# Mutations at the interface of a minibinder with a Bacteroidota cupin domain

Target sequence: MTKFEKGKVFKATEVIDYTDGGVVSKEFIHSNAGSVTVFSFDAGQGLSEHTAPYDALLQVIDGVMELTVEDKVFDIKSGESFVIPSGARHSVKANERFKMVITMIRG

Starting binder sequence: RIEELLEEYKDALETAAEIMGIGDEMKEDATYILVEDALVRISPNDLPVVVLPNGNVIFYPREQFDGMSYEEIAEKAYEKAIASQ

Folding the sequences together gives this model.
Amino acid sequence: MTKFEKGKVFKATEVIDYTDGGVVSKEFIHSNAGSVTVFSFDAGQGLSEHTAPYDALLQVIDGVMELTVEDKVFDIKSGESFVIPSGARHSVKANERFKMVITMIRG
Amino acid sequence: RIEELLEEYKDALETAAEIMGIGDEMKEDATYILVEDALVRISPNDLPVVVLPNGNVIFYPREQFDGMSYEEIAEKAYEKAIASQ
């Protein structure tokens, strides 16, 4: 598997494209200490309500993400960010396609 | 062959699945099918997942494949994934 190239300037929005009717992901960084991953969500895609055992930093880099956390709804626009607390119930909806970078730190 | 690819792709697959909220269930009831050099994970109740050798991990809702066998799902999901590359 080709690892993400280090030591090079890149635009996160250009690393992956949208796929029709689906969600694409690719890791920038993967280690025992955590991960940094870019996602693209086609319109109509989303994540059902769930929890994660670590805080998650979400940074929207294209489009608008609808994020629900503990029944509160947030629209997160390109250039904006959100930290989902560990253990908080959350769901994601792409009313329009969007891209985000998610950073998770373990430990 | 599949075991080797699963080991190679394992960290990316597990991390992406965890973020998608399907982490632990993926391990216990999944079928893995090799299409070309891509690994396709299919389970009865979760999204089909395509892992490409370039590191992309791609998820499609299960209903896009209603009525298909696992082999048909794997081929269709692969075709969709490479078309977007």
């Amino acid at each position: 598997m080709t690892k993400f190239e280090k030591g090079k300037v890149f635009k996160a929005t250009e690393v992956i494209d949208y796929t029709d009717g689906g969600v694409v992901s690719k890791e920038f960084i993967h280690s025992n200490a955590g991960s940094v991953t870019v996602f693209s969500f086609d319109a109509g895609q989303g994540l059902s309500e769930h929890t994660a055992p670590y805080d998650a930093l979400l940074q929207v880099i294209d489009g608008v993400m609808e994020l629900t956390v503990e029944d509160k709804v947030f629209d997160i626009k390109s250039g904006e960010s959100f930290v989902i607390p560990s253990g908080a119930r959350h769901s994601v909806k792409a009313n329009e396609r969007f891209k985000m970078v998610i950073t998770m730190i373990r430990g | 062959r599949i075991e080797e690819l699963l080991e190679e792709y394992k960290d990316a697959l597990e991390t992406a699945a965890e973020i998608m909220g399907i982490g632990d269930e993926m391990k216990e009831d999944a079928t893995y099918i090799l299409v070309e050099d891509a690994l396709v994970r299919i389970s009865p109740n979760d999204l089909p997942v395509v892992v490409l050798p370039n590191g992309n991990v791609i998820f499609y809702p299960r209903e896009q494949f209603d009525g298909m066998s696992y082999e048909e799902i794997a081929e269709k999901a692969y075709e969709k994934a490479i078309a977007s590359q």

The target was a cupin type-2 domain-containing protein from Bacteroidota, and the binder had 85 residues. All structures and binding outcomes described here came from computation, and none was measured.

In the starting complex, binder strand 4 paired with a target strand, Val57 and Phe59 making backbone hydrogen bonds with target Ser25 and Val23. Binder helix 1 set Ile19 and Met20 against a hydrophobic patch formed by target Val23, Phe39, Leu47, Ile102 and Met104. The target's N-terminus and its Thr19 to Gly22 loop flanked the site. Each candidate was made from, and compared with, the best design so far, called the incumbent. All mutations were in the binder.

## The target's N-terminus and the rim of the site

Tyrosine 9 to histidine, with tyrosine 32 to phenylalanine, left predicted affinity essentially unchanged. In helix 1, Tyr9 had rested on target Met1, whereas His9 lay against Thr2, and binder Pro53 lost its backbone pairing with Thr2. Position 32, in strand 1, made no lasting target contact. The starting design remained the incumbent.

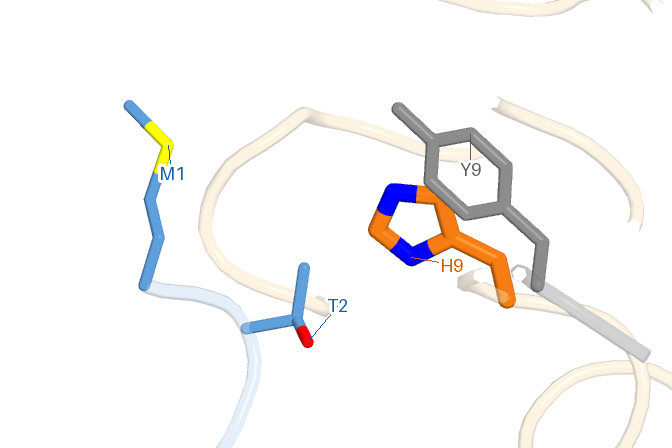
Tyrosine 9 to histidine, with the old side chain in gray, the new one in orange, and target Met1 and Thr2 in blue. Dashes in these pictures mark polar contacts in a single prediction; the text goes by what most predictions agree on, which may be fewer bonds.

A candidate combining glycine 55 to aspartate and alanine 81 to valine ranked far lower. Loop residue 55 only grazed the target in either form, and residue 81, in helix 2, had no stable contact. Binder Glu8 and Lys80 lost hydrogen bonds to the backbones of target Met1 and Asp20, respectively. Either larger side chain might have disturbed the binder's fit.

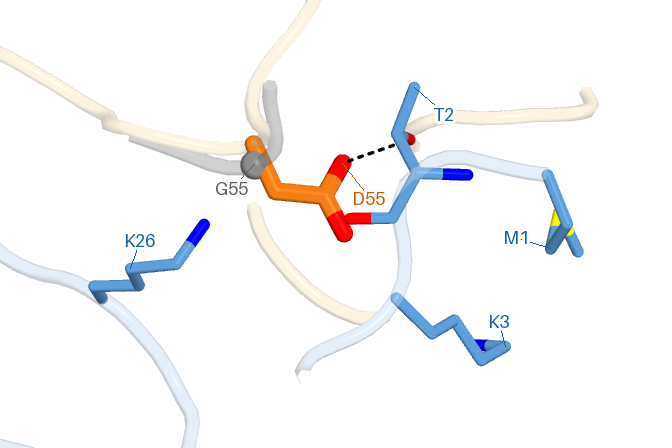
Glycine 55 to aspartate, with target Met1, Thr2, Lys3 and Lys26.

Tyrosine 9 to histidine alone made no appreciable difference to the ranking. Residue 9 again moved from target Met1 to Thr2, while binder Glu8 and Ala12 left Met1 for Thr2 and Glu27. The contacts with Met1 thus appeared replaceable.

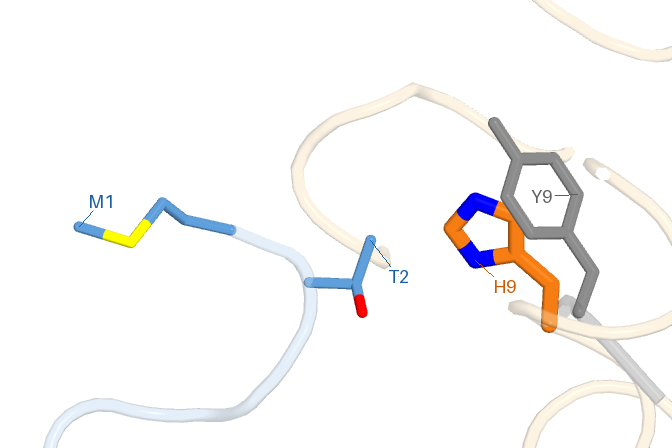
Tyrosine 9 to histidine, beside target Met1 and Thr2.

With aspartate 66 to glutamate, predicted affinity held steady. The mutation preserved the charge of a loop residue that had no persistent target contact before or after.

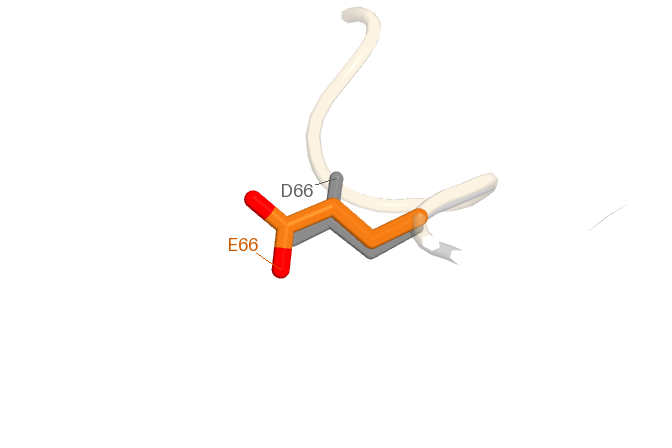
Aspartate 66 to glutamate, with no target residue near enough to be drawn.

Asparagine 56 to glutamate, paired with serine 84 to asparagine, ranked about level with the incumbent. On strand 4, Glu56 kept the contact with target Val24 and also reached Ile16 and Lys26. In helix 2, Asn84 retained the hydrogen bond to target Thr19 and added one to the Tyr18 backbone. Binder Ile19, however, lost touch with target Met104, and the additions brought no net benefit.

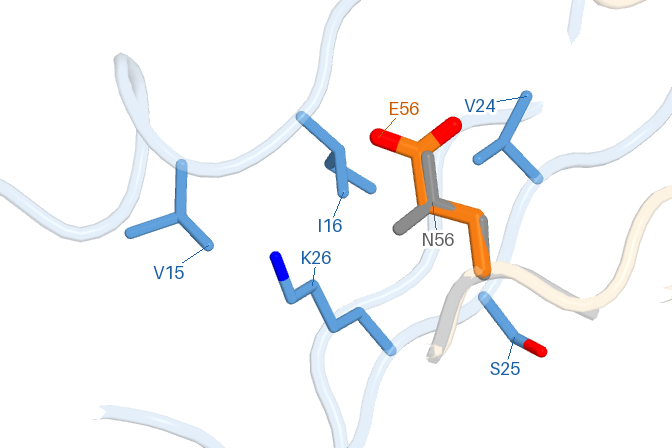
Asparagine 56 to glutamate, with target Ile16, Val24 and Lys26.

When tyrosine 9 to histidine was combined with glycine 55 to aspartate, predicted affinity increased, and this candidate became the incumbent. Where glycine had scarcely met the target, Asp55 lay against Lys3 and formed a salt bridge with it, despite the like charge of target Glu27 nearby. The backbone of binder Glu8 also bonded to Lys3, while His9 only brushed the N-terminus. Since His9 alone had been neutral, the gain plausibly came from Asp55 or from the combination. The earlier drop with Asp55 may therefore have reflected Val81 or the absence of His9.

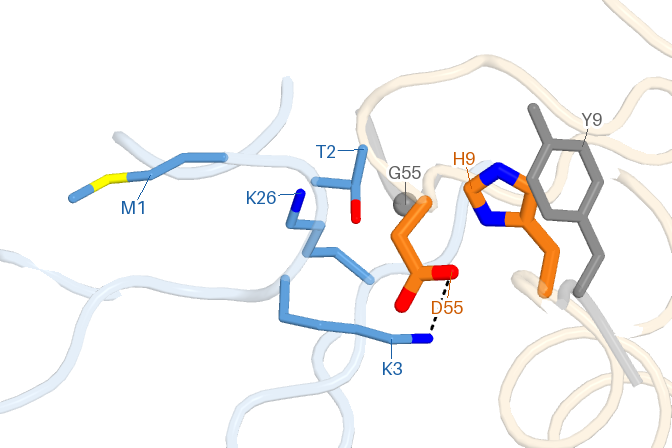
Glycine 55 to aspartate and tyrosine 9 to histidine, with target Met1, Thr2, Lys3 and Lys26.

Adding threonine 31 to valine and asparagine 56 to glutamate left the ranking much as it was. In this incumbent Asn56 only skimmed the target, and the longer glutamate settled against Ile16 and Lys26. Residue 31, in strand 1, stayed out of the interface, and binder Ser84 lost its hydrogen bond to target Thr19.

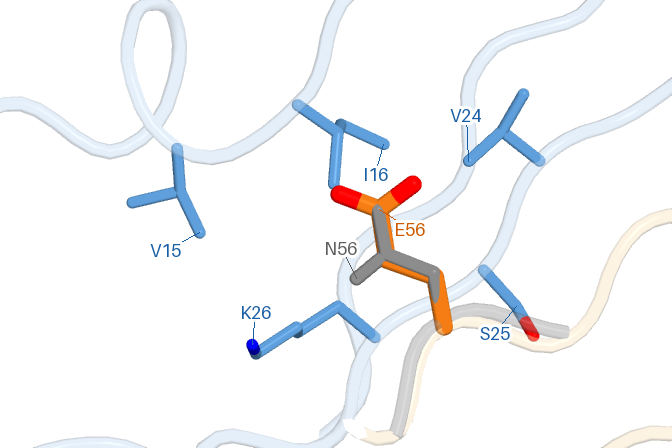
Asparagine 56 to glutamate, near target Ile16, Val24 and Lys26.

Isoleucine 33 to valine, together with asparagine 56 to glutamate, made the binder more likely to bind, by the model, and both mutations were carried forward. Glu56 again rested on target Ile16 and Lys26, while residue 33, in strand 1, formed no lasting contact. These contacts did not explain why Glu56 had been neutral in other pairings. An effect of Val33 within the binder was possible, but that mutation was never isolated.

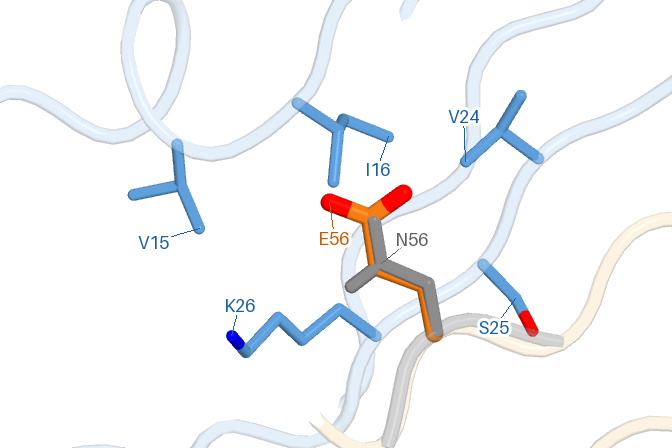
Asparagine 56 to glutamate, shown with target Val15, Ile16, Val24, Ser25 and Lys26.

## The hydrophobic patch and the paired strands

Methionine 20 to valine, with glutamate 56 to isoleucine, decreased predicted affinity. The shorter Val20 still touched target Phe39 and Leu47 but no longer reached Val23, and binder Phe59 also lost its packing against Val23. Ile56 kept the contacts with target Ile16 and Lys26, though without a charge to complement the lysine. Either change could have contributed.

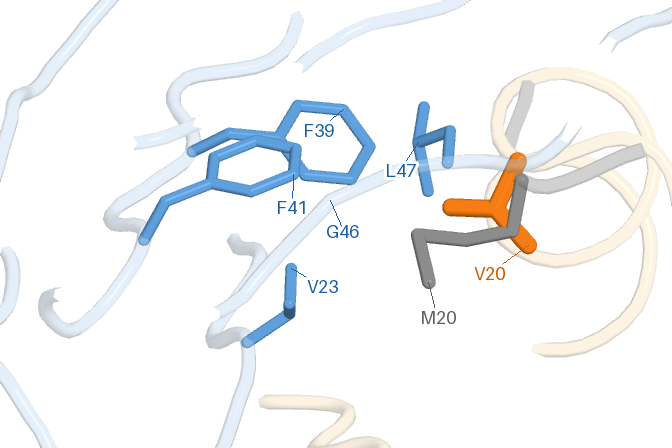
Methionine 20 to valine, with target Val23, Phe39 and Leu47.

Aspartate 11 to asparagine and valine 57 to lysine together ranked far below the incumbent. Residue 11, in helix 1, stayed against target His30. Val57 had used its backbone to bond with both the backbone and the side chain of target Ser25, and Lys57 kept only the backbone pairing. The salt bridges from binder Asp55 to target Lys3 and from binder Lys80 to target Asp20 also disappeared.

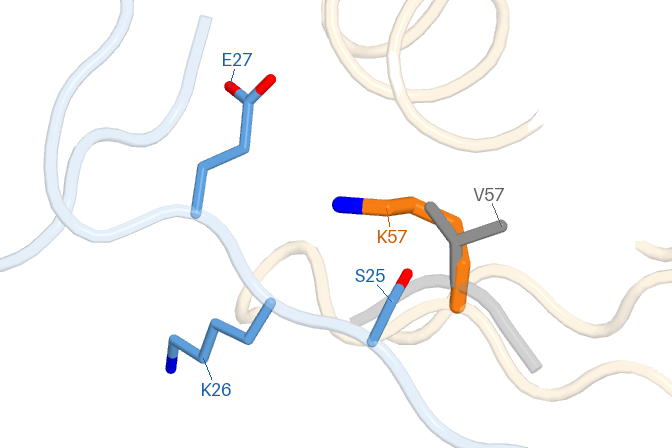
Valine 57 to lysine, with target Ser25, Lys26 and Glu27.

Valine 57 to arginine, on its own, sharply decreased predicted affinity. The strands remained paired, but the bond to the target Ser25 side chain was again lost, as were the bonds from binder Glu8 and Asp55 to target Lys3. A long, positively charged side chain probably fitted poorly here and displaced its neighbors.

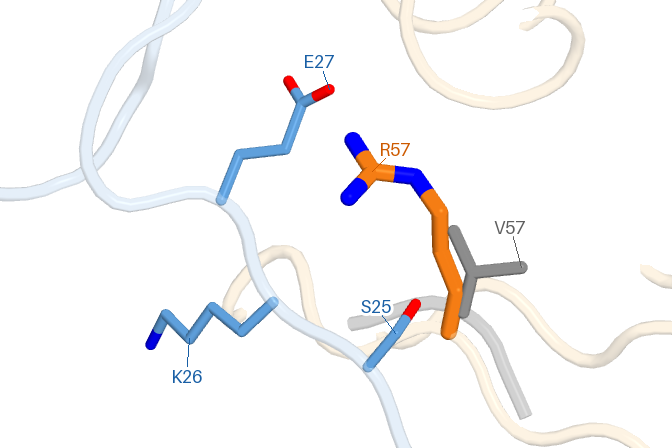
Valine 57 to arginine, beside target Ser25, Lys26 and Glu27.

The candidate carrying valine 57 to histidine and proline 61 to threonine was far less likely to bind, by the model. His57 likewise gave up the bond to the target Ser25 side chain. In the loop after strand 4, Pro61 had leaned on target Gln45, which Thr61 hardly reached. The costs of the two mutations could not be separated.

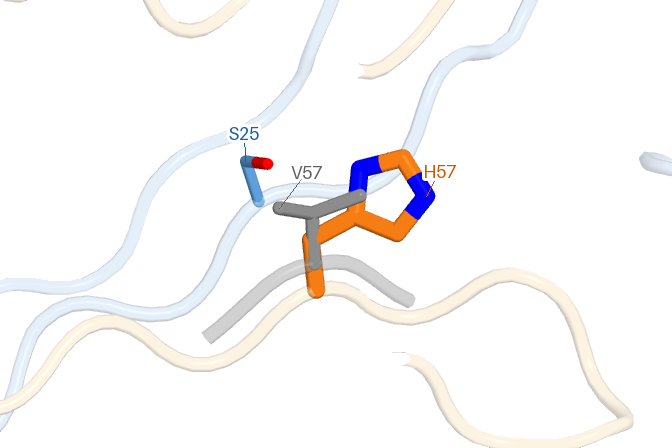
Valine 57 to histidine, with target Ser25.

Valine 57 to isoleucine, with tyrosine 60 to serine, ranked much lower. Tyr60, on strand 4, had hydrogen-bonded to target Thr19 and covered Thr19, Gly21 and Gly22, and serine maintained none of these contacts. Glycines leave backbone exposed for an aromatic ring to lie on, so removing the ring was a plausible cause. However, Ile57 also lacked the bond to the target Ser25 side chain.

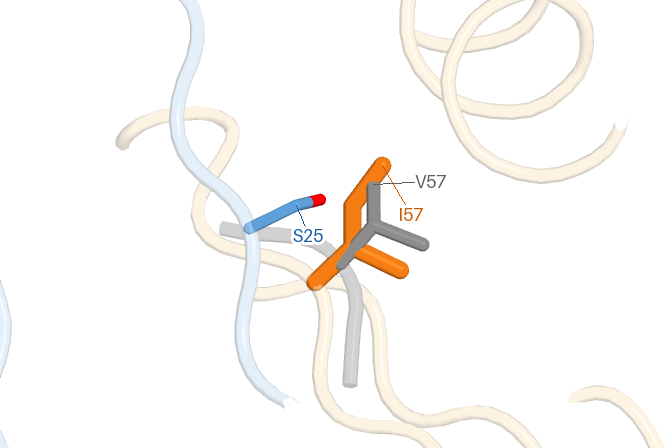
Valine 57 to isoleucine, with target Ser25.

After valine 57 to methionine alone, predicted affinity decreased, though less than with arginine. Backbone pairing persisted, but the bond to the target Ser25 side chain and the salt bridge from binder Lys80 to target Asp20 were lost. Because methionine is uncharged, side-chain length or shape seemed to matter here. Valine's compact, β-branched form generally suits a strand.

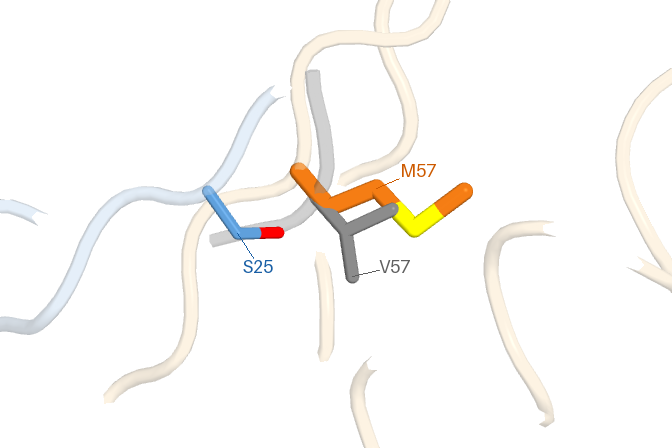
Valine 57 to methionine, with target Ser25.

Isoleucine 19 to arginine, combined with proline 61 to serine, lowered the ranking. Arg19 preserved the contacts with target Phe39, Ile102 and Met104 and the backbone hydrogen bond to His50, but brought a charge to a nonpolar surface, which may have been costly. Binder Met20 came away from target Phe39, and Ser61 made only glancing contact with Gln45, so neither mutation could be singled out.

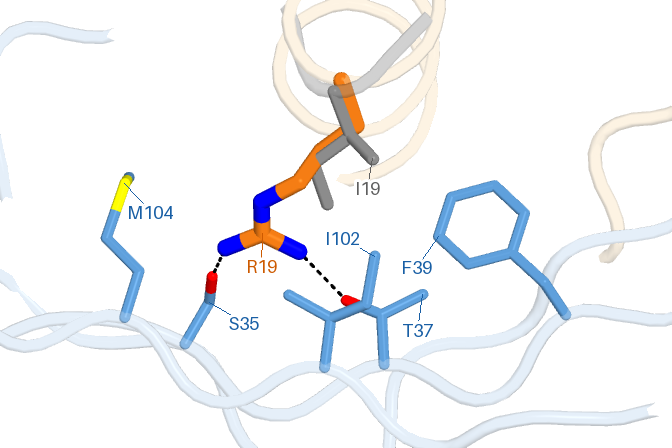
Isoleucine 19 to arginine, with target Phe39, Ile102 and Met104.

## The binder helices and the surroundings of target Lys26

Aspartate 11 to alanine and alanine 81 to threonine made binding less likely, by the model. Residue 11 still met target His30, and residue 81 remained at the fringe of Thr19, so their own contacts offered no explanation. Elsewhere, binder Tyr60 lost its hydrogen bond to target Thr19 and binder Phe59 its packing against Val23, suggesting an indirect disturbance of strand 4.

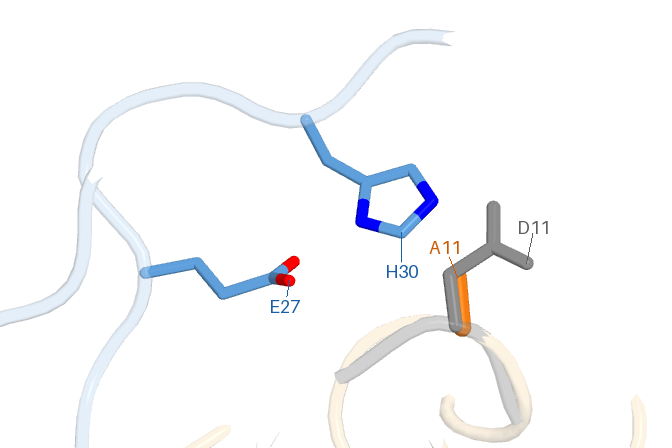
Aspartate 11 to alanine, with target Glu27 and His30.

Proline 53 to phenylalanine increased predicted affinity and gave a new incumbent. Pro53, in strand 3, had lightly brushed target Met1 and Thr2, and Phe53 made no stable target contact, so the benefit was presumably indirect. Binder Asp55 switched its salt bridge from target Lys3 to Lys26 and was no longer close to the negative charge of Glu27. Binder Glu56 gained contact with target Val24, while binder Asn54 lost a backbone hydrogen bond to Lys26. Replacing the rigid proline may have let the adjoining loop find a better arrangement of charges.

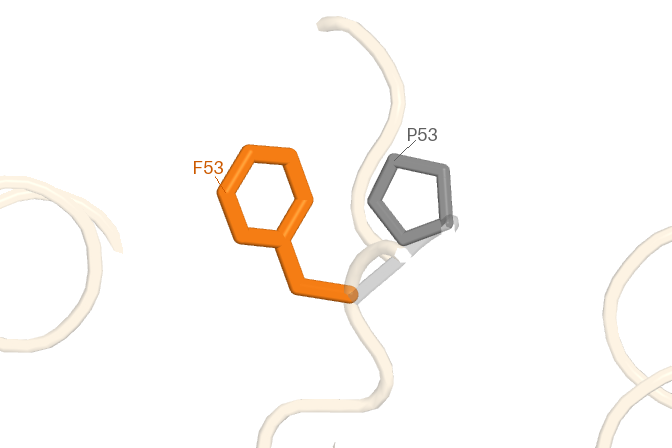
Proline 53 to phenylalanine, with the old binder superimposed on the new pose and no target residue near enough to be drawn.

Valine 57 to isoleucine, with serine 84 to asparagine, ranked about the same and was not kept. Ile57 now retained the bonds to both the backbone and the side chain of target Ser25, and residue 84 stayed against Thr19. Renewed contacts between helix 1 and target Met1 brought no evident advantage. Another β-branched residue could thus be tolerated at position 57. This pointed toward Ser60 as the problem in the earlier isoleucine candidate, although the incumbents differed.

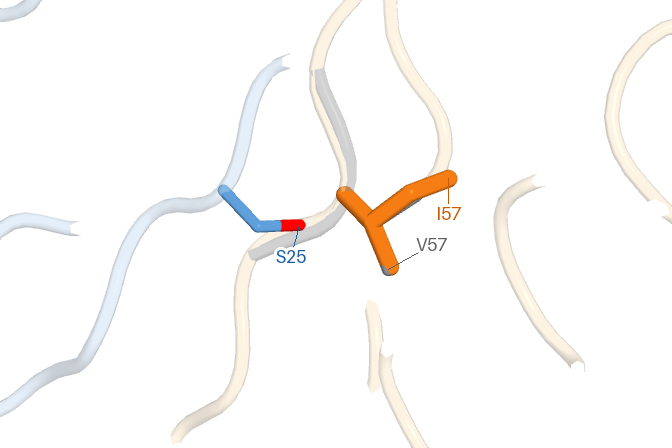
Valine 57 to isoleucine, beside target Ser25.

Methionine 20 to glutamate had little effect on predicted affinity, and the incumbent stayed in place. Glu20 kept contact with target Leu47 but lost Val23 and Phe39, while binder Glu8 gained contact with target Thr2. The contacts did not explain this tolerance of a charge beside the hydrophobic patch. The result also cautioned against attributing the earlier Val20 and Ile56 decrease simply to reduced packing at position 20.

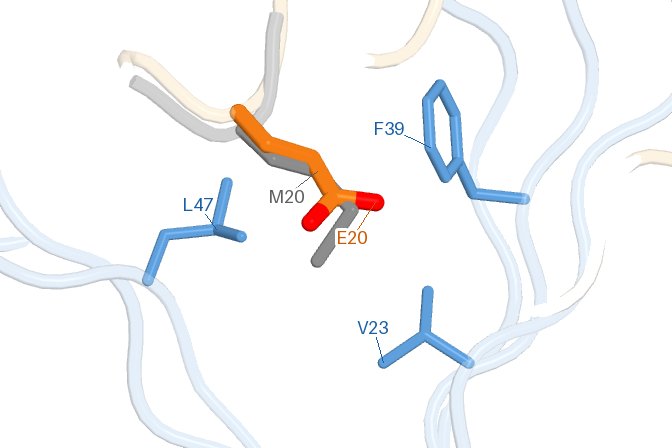
Methionine 20 to glutamate, with target Val23, Phe39 and Leu47.

## The interface as a whole

The best design carried tyrosine 9 to histidine, isoleucine 33 to valine, proline 53 to phenylalanine, glycine 55 to aspartate and asparagine 56 to glutamate. It ranked far higher than the starting design, and its interface was predicted with confidence.

Final binder sequence: RIEELLEEHKDALETAAEIMGIGDEMKEDATYVLVEDALVRISPNDLPVVVLFNDEVIFYPREQFDGMSYEEIAEKAYEKAIASQ

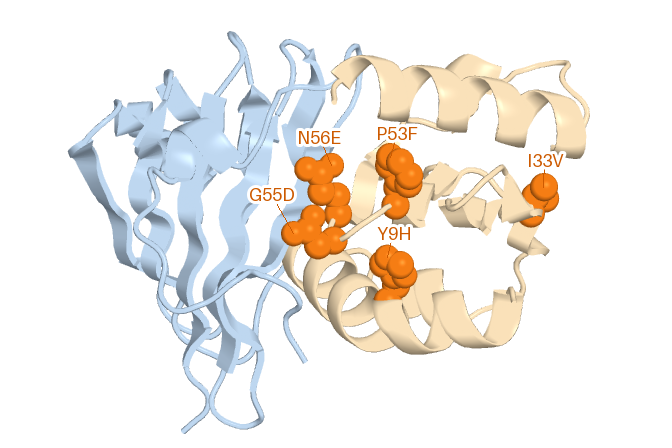
The final complex, with the target in pale blue, the binder in pale orange, and side chains that differ from the start as orange spheres.

The predictions favored a binder strand paired with target Val23 and Ser25, with a compact β-branched residue at binder position 57 and, probably, tyrosine at 60 to cover the target's Thr19 to Gly22 loop. They also favored acidic residues at binder positions 55 and 56, both of which formed salt bridges with target Lys26 in the final design, and phenylalanine over proline at 53. Binder Ile19 on the hydrophobic patch and Pro61 against target Gln45 appeared worth keeping, although neither was varied alone. Position 20 accepted glutamate, and contacts with target Met1 seemed dispensable.

The clearest thing to avoid, by the model, was a long or positively charged side chain at binder position 57. Evidence from paired mutations also argued, less firmly, against arginine at 19, serine at 60, small polar residues at 61 and β-branched residues at 81.